We begin with a minibinder of 68 residues, modelled against a YCII-related domain-containing protein from Rhodanobacteraceae.

The target sequence: MARFLAILSDTQSDRPSDALVLAHMRHLRTQAALGHLILCGPFTDDDGAMQVLEVADAAAAQRLVEADPFVREGYDRRYVLHAFIDANEANDWLIGSVYTSADRLASDPEAATVDSSAG

The starting design: PSEEEEELERDLRLLEVNLDFMHYIANEFPKSGPDDPEARREYADAFEEEAEEFSDVLRRVRETLEQL

Backbone model:
Amino acid sequence: MARFLAILSDTQSDRPSDALVLAHMRHLRTQAALGHLILCGPFTDDDGAMQVLEVADAAAAQRLVEADPFVREGYDRRYVLHAFIDANEANDWLIGSVYTSADRLASDPEAATVDSSAG
Amino acid sequence: PSEEEEELERDLRLLEVNLDFMHYIANEFPKSGPDDPEARREYADAFEEEAEEFSDVLRRVRETLEQL
């Protein structure tokens, strides 16, 4: 599973119909329950919104965003996707991964085995 | 847990979400006001659609329970 940030934009100026809002809410509730929508919210300083997704790959992320009735019906006319990795207390804000890269610099045994071919 | 047990847990969570959303729709339905029959119809349609999804998920849960 990988994480993606979706940014929805180019939002229609007219308010959406109640049917469209309910369809959008159903989509959000369902995807959250399935573990695919981690967080979302409208921007308070611009039109549009963001969604944090957890899905298998970029193609799955695209299908999920395009399944959103706000995107499918053109209420939000544009979106972009960015793959990302969480930085949090559980992974030491990714600082540990920088330091653990040292075993790739410090003579990887598998790399040495492949290079020696006799390994 | 087995694949069937994971599917069951996911589907039970979906049933809770479906029921909660039906409850939400029903609560918001009176607030749309008597002067907006299109909004009332849209809420009623959404409620029925959610109820159909609930039934579909419930049927899947039954099938999964028979596999355990």

The binder lays two helices against a helical stretch of the target. Along its first helix, R10 and L14 rest on target L34, R13 hydrogen bonds to the backbone of target A33, and V17 lies against target R29 and A33. Binder D20 forms a salt bridge with target R29, F21 nestles among target L22, M25, R26 and R29, and Y24 covers target M25.

On the second helix, binder E42 sits by target D18 and A19, Y43 touches target D18 and L22, and A46 also meets L22. Binder E49 and E50 both pair with target R26.

All the structures and changes in binding we will see are computed, with no measurement to confirm them. The starting design is our current lead.

## Design 1: positions 17 and 43

Changing V to Y at position 17 and Y to E at position 43 is predicted to be strongly deleterious. The model no longer places the binder reliably. A large ring may crowd target R29 and A33 where valine fitted, and the new acid may be repelled by target D18. Either could be responsible, and we keep neither.

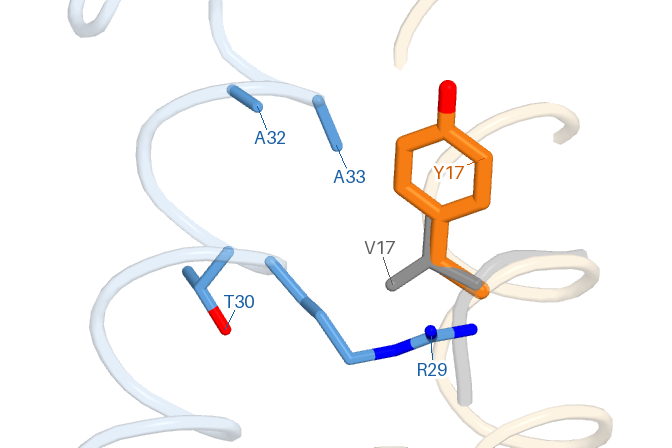
V to Y at position 17 beside target R29, T30, A32 and A33, with the old side chain gray, the new one orange and the target's residues blue. Throughout, dashed lines are the polar contacts of just the one model drawn; the text follows the consensus of the predictions, so the two can differ.

## Design 2: positions 10 and 14

With R to K at position 10 and L to S at position 14, predicted affinity decreases. Both original side chains lean on target L34, and the new design has no dependable binding pose. Serine is small and polar, so lost cover for that leucine is a plausible cause, though lysine may contribute. The lead stands.

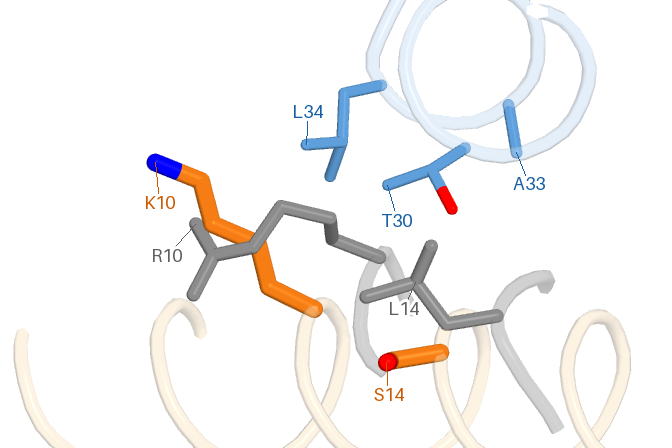
L to S at position 14 and R to K at position 10, near target T30, A33 and L34.

## Design 3: positions 14, 24 and 46

Together, L to Y at position 14, Y to F at position 24 and A to V at position 46 are expected to hurt badly. The original residues meet target L34, M25 and L22, respectively. Their replacements all offer hydrophobic surface, yet the binder's placement becomes uncertain. Shape may matter as much as greasiness, but we cannot single out a substitution, and all are dropped.

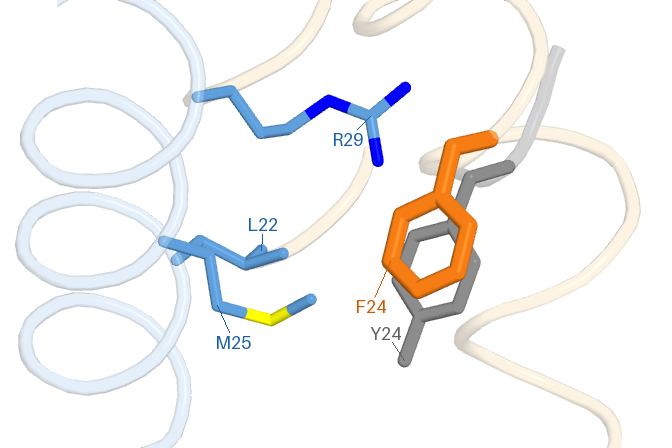
Y to F at position 24, with target L22, M25 and R29.

## Design 4: position 20

The substitution D to E at position 20 is predicted to diminish binding. Aspartate makes a salt bridge with target R29, and glutamate keeps that charge while adding a carbon. With no trustworthy pose to inspect, the contacts offer no explanation. Aspartate stays in the current lead.

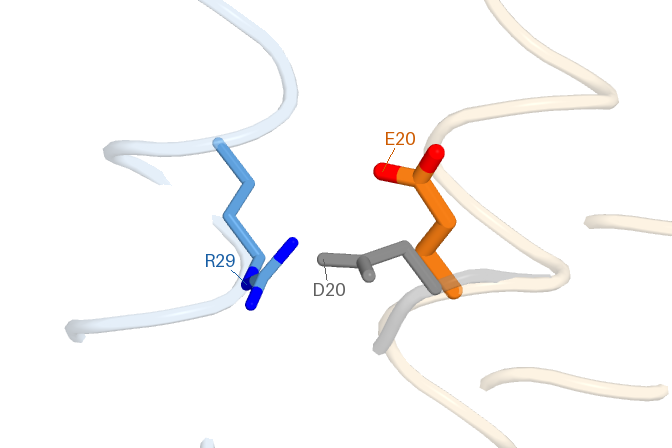
D to E at position 20, next to target R29.

## Design 5: position 50

Going from E to D at position 50 is predicted to be neutral. Glutamate lies along target R26 and pairs with its charge, while the shorter aspartate only grazes it. Perhaps binder E49, which also pairs with that arginine in the lead, cushions the loss. We keep E50.

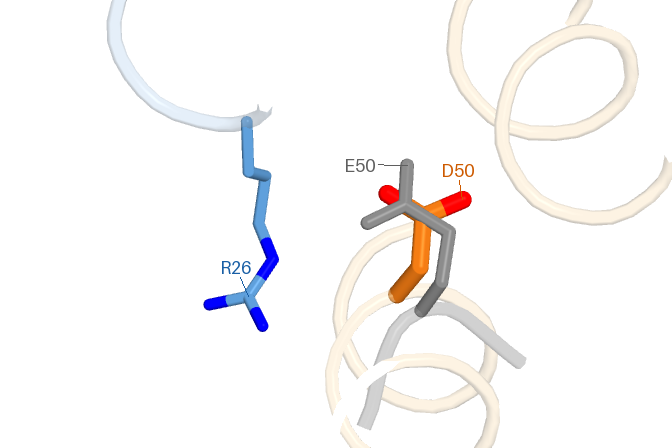
E to D at position 50, next to target R26.

## Design 6: position 49

After E to Q at position 49, predicted affinity is about the same. The uncharged amide gives up the salt bridge and most contact with target R26, while binder E42 gains a hydrogen bond to the backbone of target D18. Either acid beside R26 seems individually dispensable. The lead is unchanged.

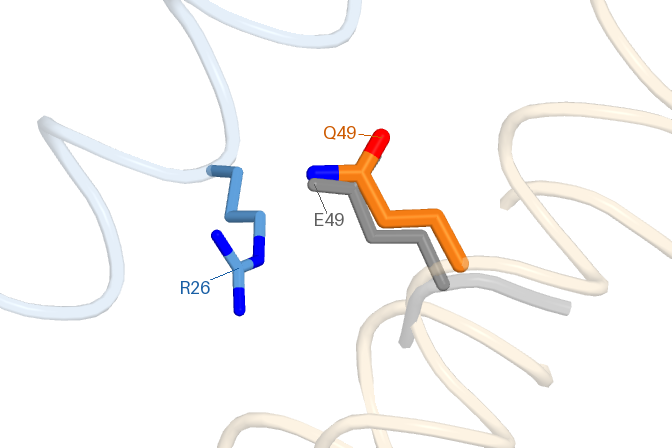
E to Q at position 49, next to target R26.

## Design 7: position 42

Now E to A at position 42, which is predicted to boost binding. Glutamate hydrogen bonds to the backbone of target A19, but it also holds a negative charge close to target D18. Alanine fits against both residues without that charge. Relief from repulsion probably outweighs losing the hydrogen bond and the contact between binder Y43 and target D18. This becomes the current lead.

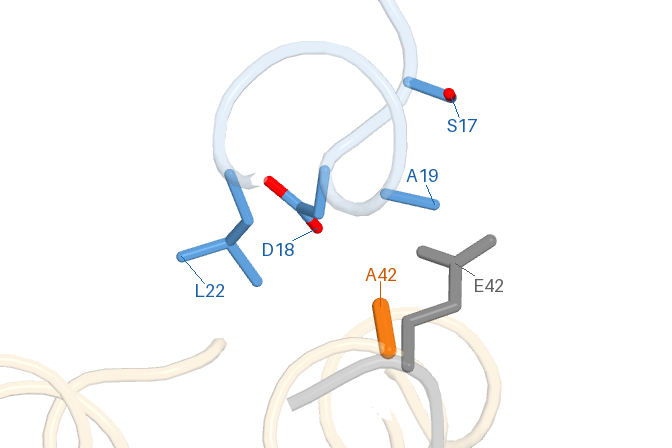
E to A at position 42, with target S17, D18, A19 and L22.

## Design 8: position 45

Substituting D to N at position 45 is predicted to be neutral. Neither side chain keeps up a contact with the target, so removing this charge seems to matter little. We stay with D45.

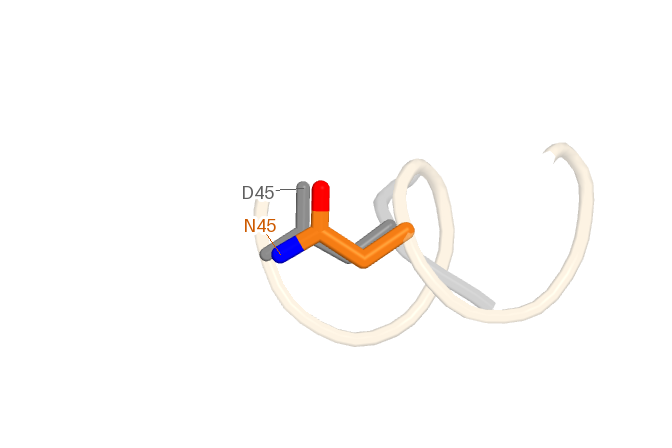
D to N at position 45, with no target residue near enough to show.

## Design 9: positions 24 and 43

The pairing of Y to W at position 24 with Y to H at position 43 is expected to hurt. Tryptophan still lies on target M25 and histidine on target L22, just as the tyrosines do. The partners are unchanged, so the contacts do not tell us why it fares worse or which ring matters. The lead keeps both tyrosines.

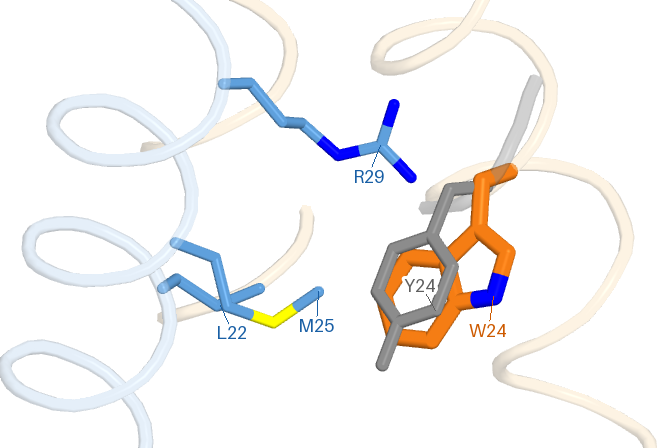
Y to W at position 24, with target L22, M25 and R29.

## Design 10: positions 13, 24 and 49

Here we have R to L at position 13, Y to V at position 24 and E to R at position 49, and predicted affinity decreases sharply. No convincing pose emerges. Leucine's side chain cannot make arginine's hydrogen bond to the backbone of target A33, and valine offers target M25 less surface. Binder E49 only brushes target R26 in this lead, but arginine there could bring like charges together. Any of these might contribute, and none is kept.

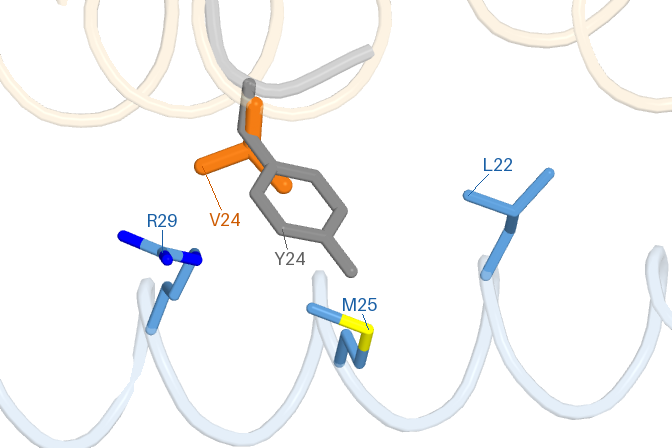
Y to V at position 24, with target L22, M25 and R29.

## Design 11: position 42

A to I at position 42 is predicted to be deleterious. Isoleucine touches target D18 and A19, just as alanine does, so its extra bulk finds no new partner. A reasonable inference is that this spot beside a charged residue has little use for a large, branched hydrocarbon. Alanine remains.

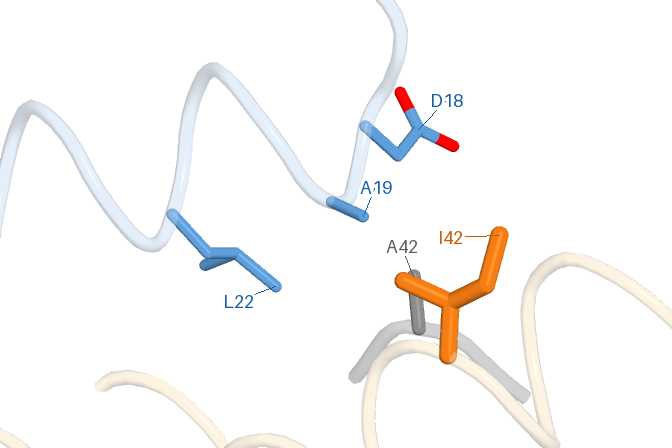
A to I at position 42, with target D18, A19 and L22.

## Design 12: positions 17, 20 and 43

Combining V to S at position 17, D to E at position 20 and Y to H at position 43 is expected to help. Where valine simply rests against target R29, serine hydrogen bonds to it, with a backbone hydrogen bond as well. Aspartate is by now only grazing that arginine, and glutamate makes a salt bridge. Histidine keeps tyrosine's contact with target L22.

Notice that glutamate at 20 was predicted to hurt on its own in the starting design, and histidine at 43 belonged to an unfavorable pair. Context evidently matters. Serine and glutamate may cooperate around R29, but no substitution can take the credit alone. All three enter the current lead.

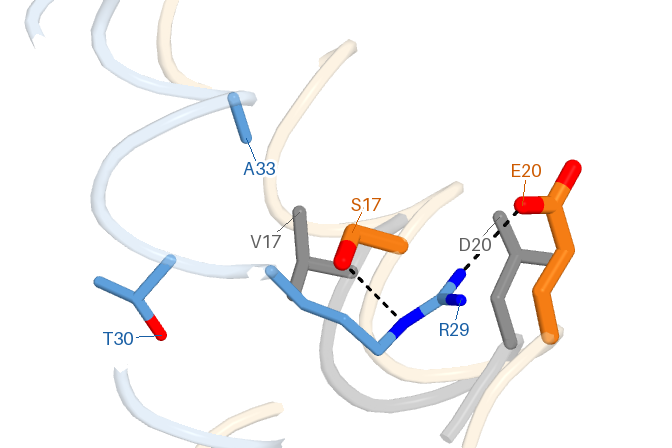
V to S at position 17 and D to E at position 20, near target R29, T30 and A33.

## Design 13: position 21

With F to Y at position 21, predicted affinity decreases. The ring stays against target M25, R26 and R29, but trades its packing on target L22 for a hydrogen bond to that residue's backbone. Binder S17 also loses a hydrogen bond to target R29. Accommodating the hydroxyl may shift a well-seated ring and disturb its neighbors. We keep phenylalanine.

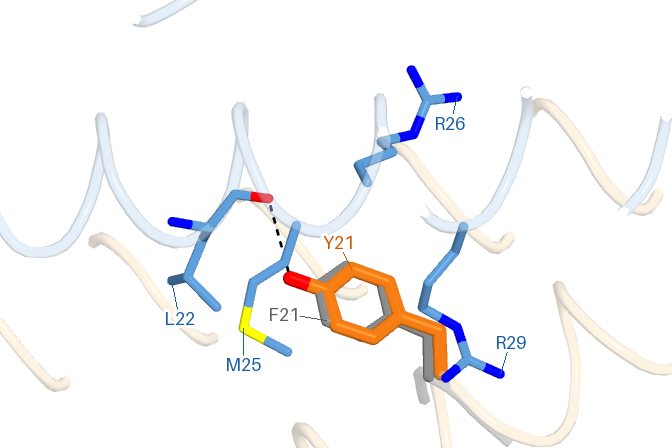
F to Y at position 21, among target L22, M25, R26 and R29.

## Design 14: position 25

Trimming I to V at position 25 is predicted to diminish binding. Both side chains make only glancing contact with target L22, yet binder S17 again loses a hydrogen bond to target R29. The effect may be indirect, with isoleucine supporting the binder's own packing. It stays in the lead.

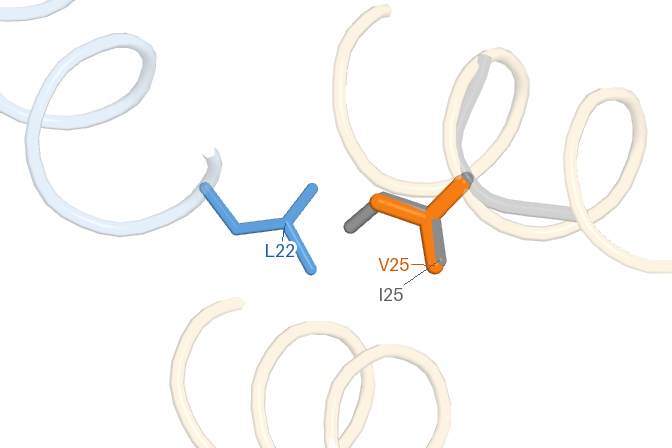
I to V at position 25, near target L22.

## Design 15: positions 20 and 42

E to R at position 20, together with A to L at position 42, is predicted to be highly deleterious. The model cannot settle on a bound arrangement. Arginine replaces the salt bridge to target R29 with a like charge, and leucine adds bulk by target D18 and A19, where isoleucine was already unfavorable. Both are plausible causes, and both are set aside.

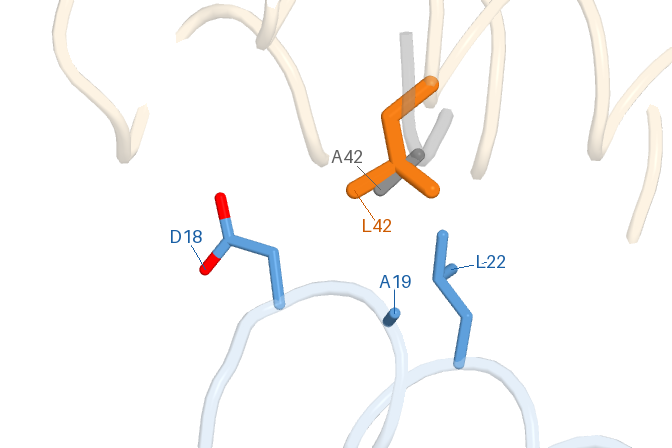
A to L at position 42, with target D18, A19 and L22.

## Design 16: position 39

For A to I at position 39, the predicted effect is neutral. Either residue scarcely reaches target D18. Elsewhere, binder F29 in the loop settles against target D18, V21 and L22, while binder A42 loses contact with D18. The rearrangement brings no clear gain, so the lead holds.

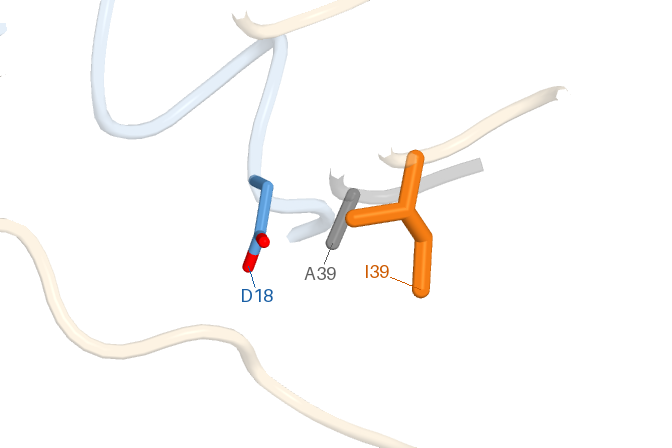
A to I at position 39, near target D18.

## Design 17: positions 39 and 50

A to V at position 39 with E to F at position 50 is expected to hurt severely. The binder's position becomes unreliable. Alanine 39 hardly meets target D18 and the larger isoleucine was tolerated, so suspicion falls on phenylalanine, which replaces a salt bridge to target R26 with an uncharged ring. Since aspartate weakened that contact harmlessly, bulk or the loss of charge may be the issue, though neither substitution is tested alone. We keep neither.

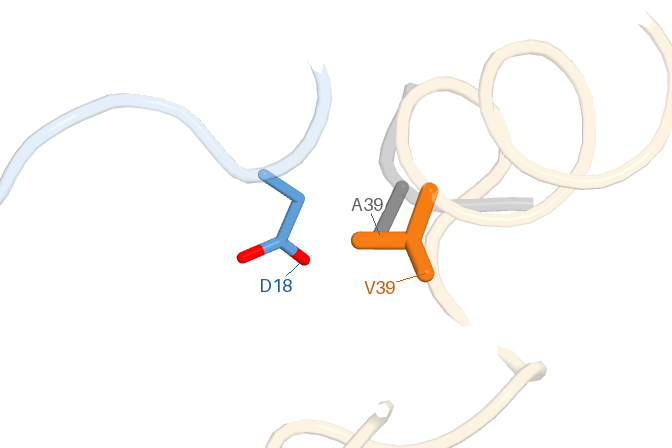
A to V at position 39, near target D18.

## Design 18: positions 19 and 35

Making L to A at position 19 and D to N at position 35 leaves predicted affinity essentially unchanged. Neither position has a lasting target contact, before or after. Binder F29 again comes to rest on target D18, V21 and L22, and again there is no clear benefit. The current lead remains.

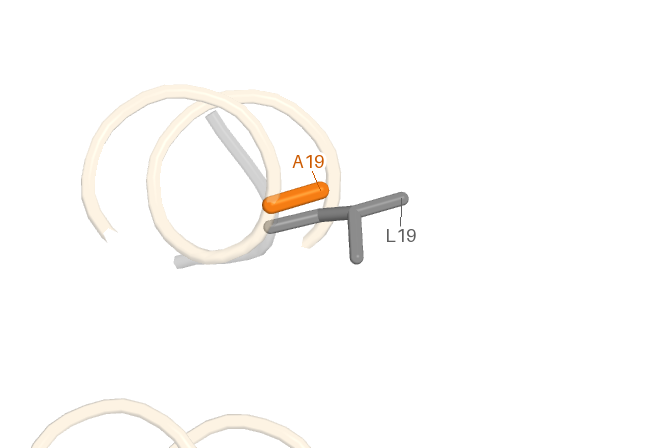
L to A at position 19, with no target residue close enough to appear.

## Design 19: positions 32 and 36

With S to G at position 32 and D to E at position 36, both in the loop, predicted affinity increases. Position 32 stays clear of the target. Aspartate 36 sits near the like-charged target D18, whereas glutamate makes no persistent contact. Binder F29 gains contacts with target D18, V21 and L22, and binder H43 leaves L22.

Those F29 contacts also appeared in neutral designs, so they are unlikely to be the whole explanation. Less repulsion, or a loop reshaped by glycine, may help, but we cannot separate the two. Both substitutions are carried forward.

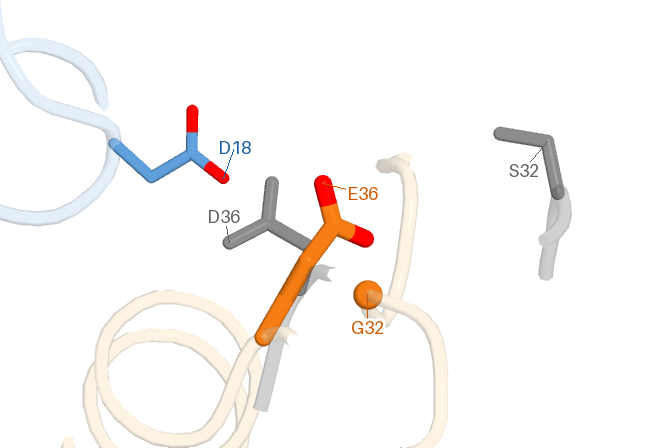
D to E at position 36 and S to G at position 32, with target D18.

## What this target wants

That last design is the best overall: PSEEEEELERDLRLLESNLEFMHYIANEFPKGGPDEPEARRAHADAFEEEAEEFSDVLRRVRETLEQL

It carries V to S at position 17, D to E at 20, S to G at 32, D to E at 36, E to A at 42 and Y to H at 43. Its interface is modelled with confidence, and its predicted binding is far better than at the start.

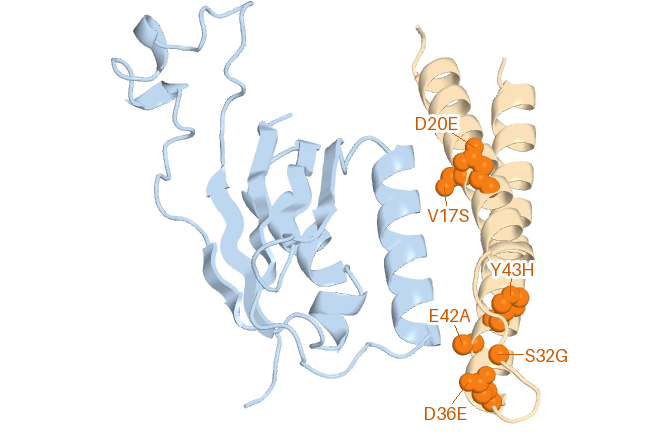
The whole final complex, with the target pale blue, the binder pale orange and the side chains that differ from the start as orange spheres.

The predictions favor a hydrophobic center. Binder F21 sits among target L22, M25, R26 and R29, and does better without a hydroxyl. Around it, binder Y24 covers target M25, A46 meets L22, and F29 lies on D18, V21 and L22, while I25 seems to give indirect support. At the far end, binder R10 and L14 cover target L34 and R13 bonds to the backbone of A33. Changes at 10, 13, 14, 24 and 46 fared poorly, but only ever in combinations.

The target's arginines call for polar and acidic partners. Target R29 is served by a small hydrogen-bonding serine at binder position 17 together with glutamate at 20. Target R26 pairs with binder E49, E50 and E53, and tolerates a mild change at either 49 or 50. Designs placing arginine opposite these residues, or a bulky ring at 17 or 50, were predicted to do much worse, though each carried other substitutions.

Near target D18, the predictions favor a small, uncharged alanine at binder position 42. They argue against a bulky side chain in that spot, and against holding an acid close to that aspartate.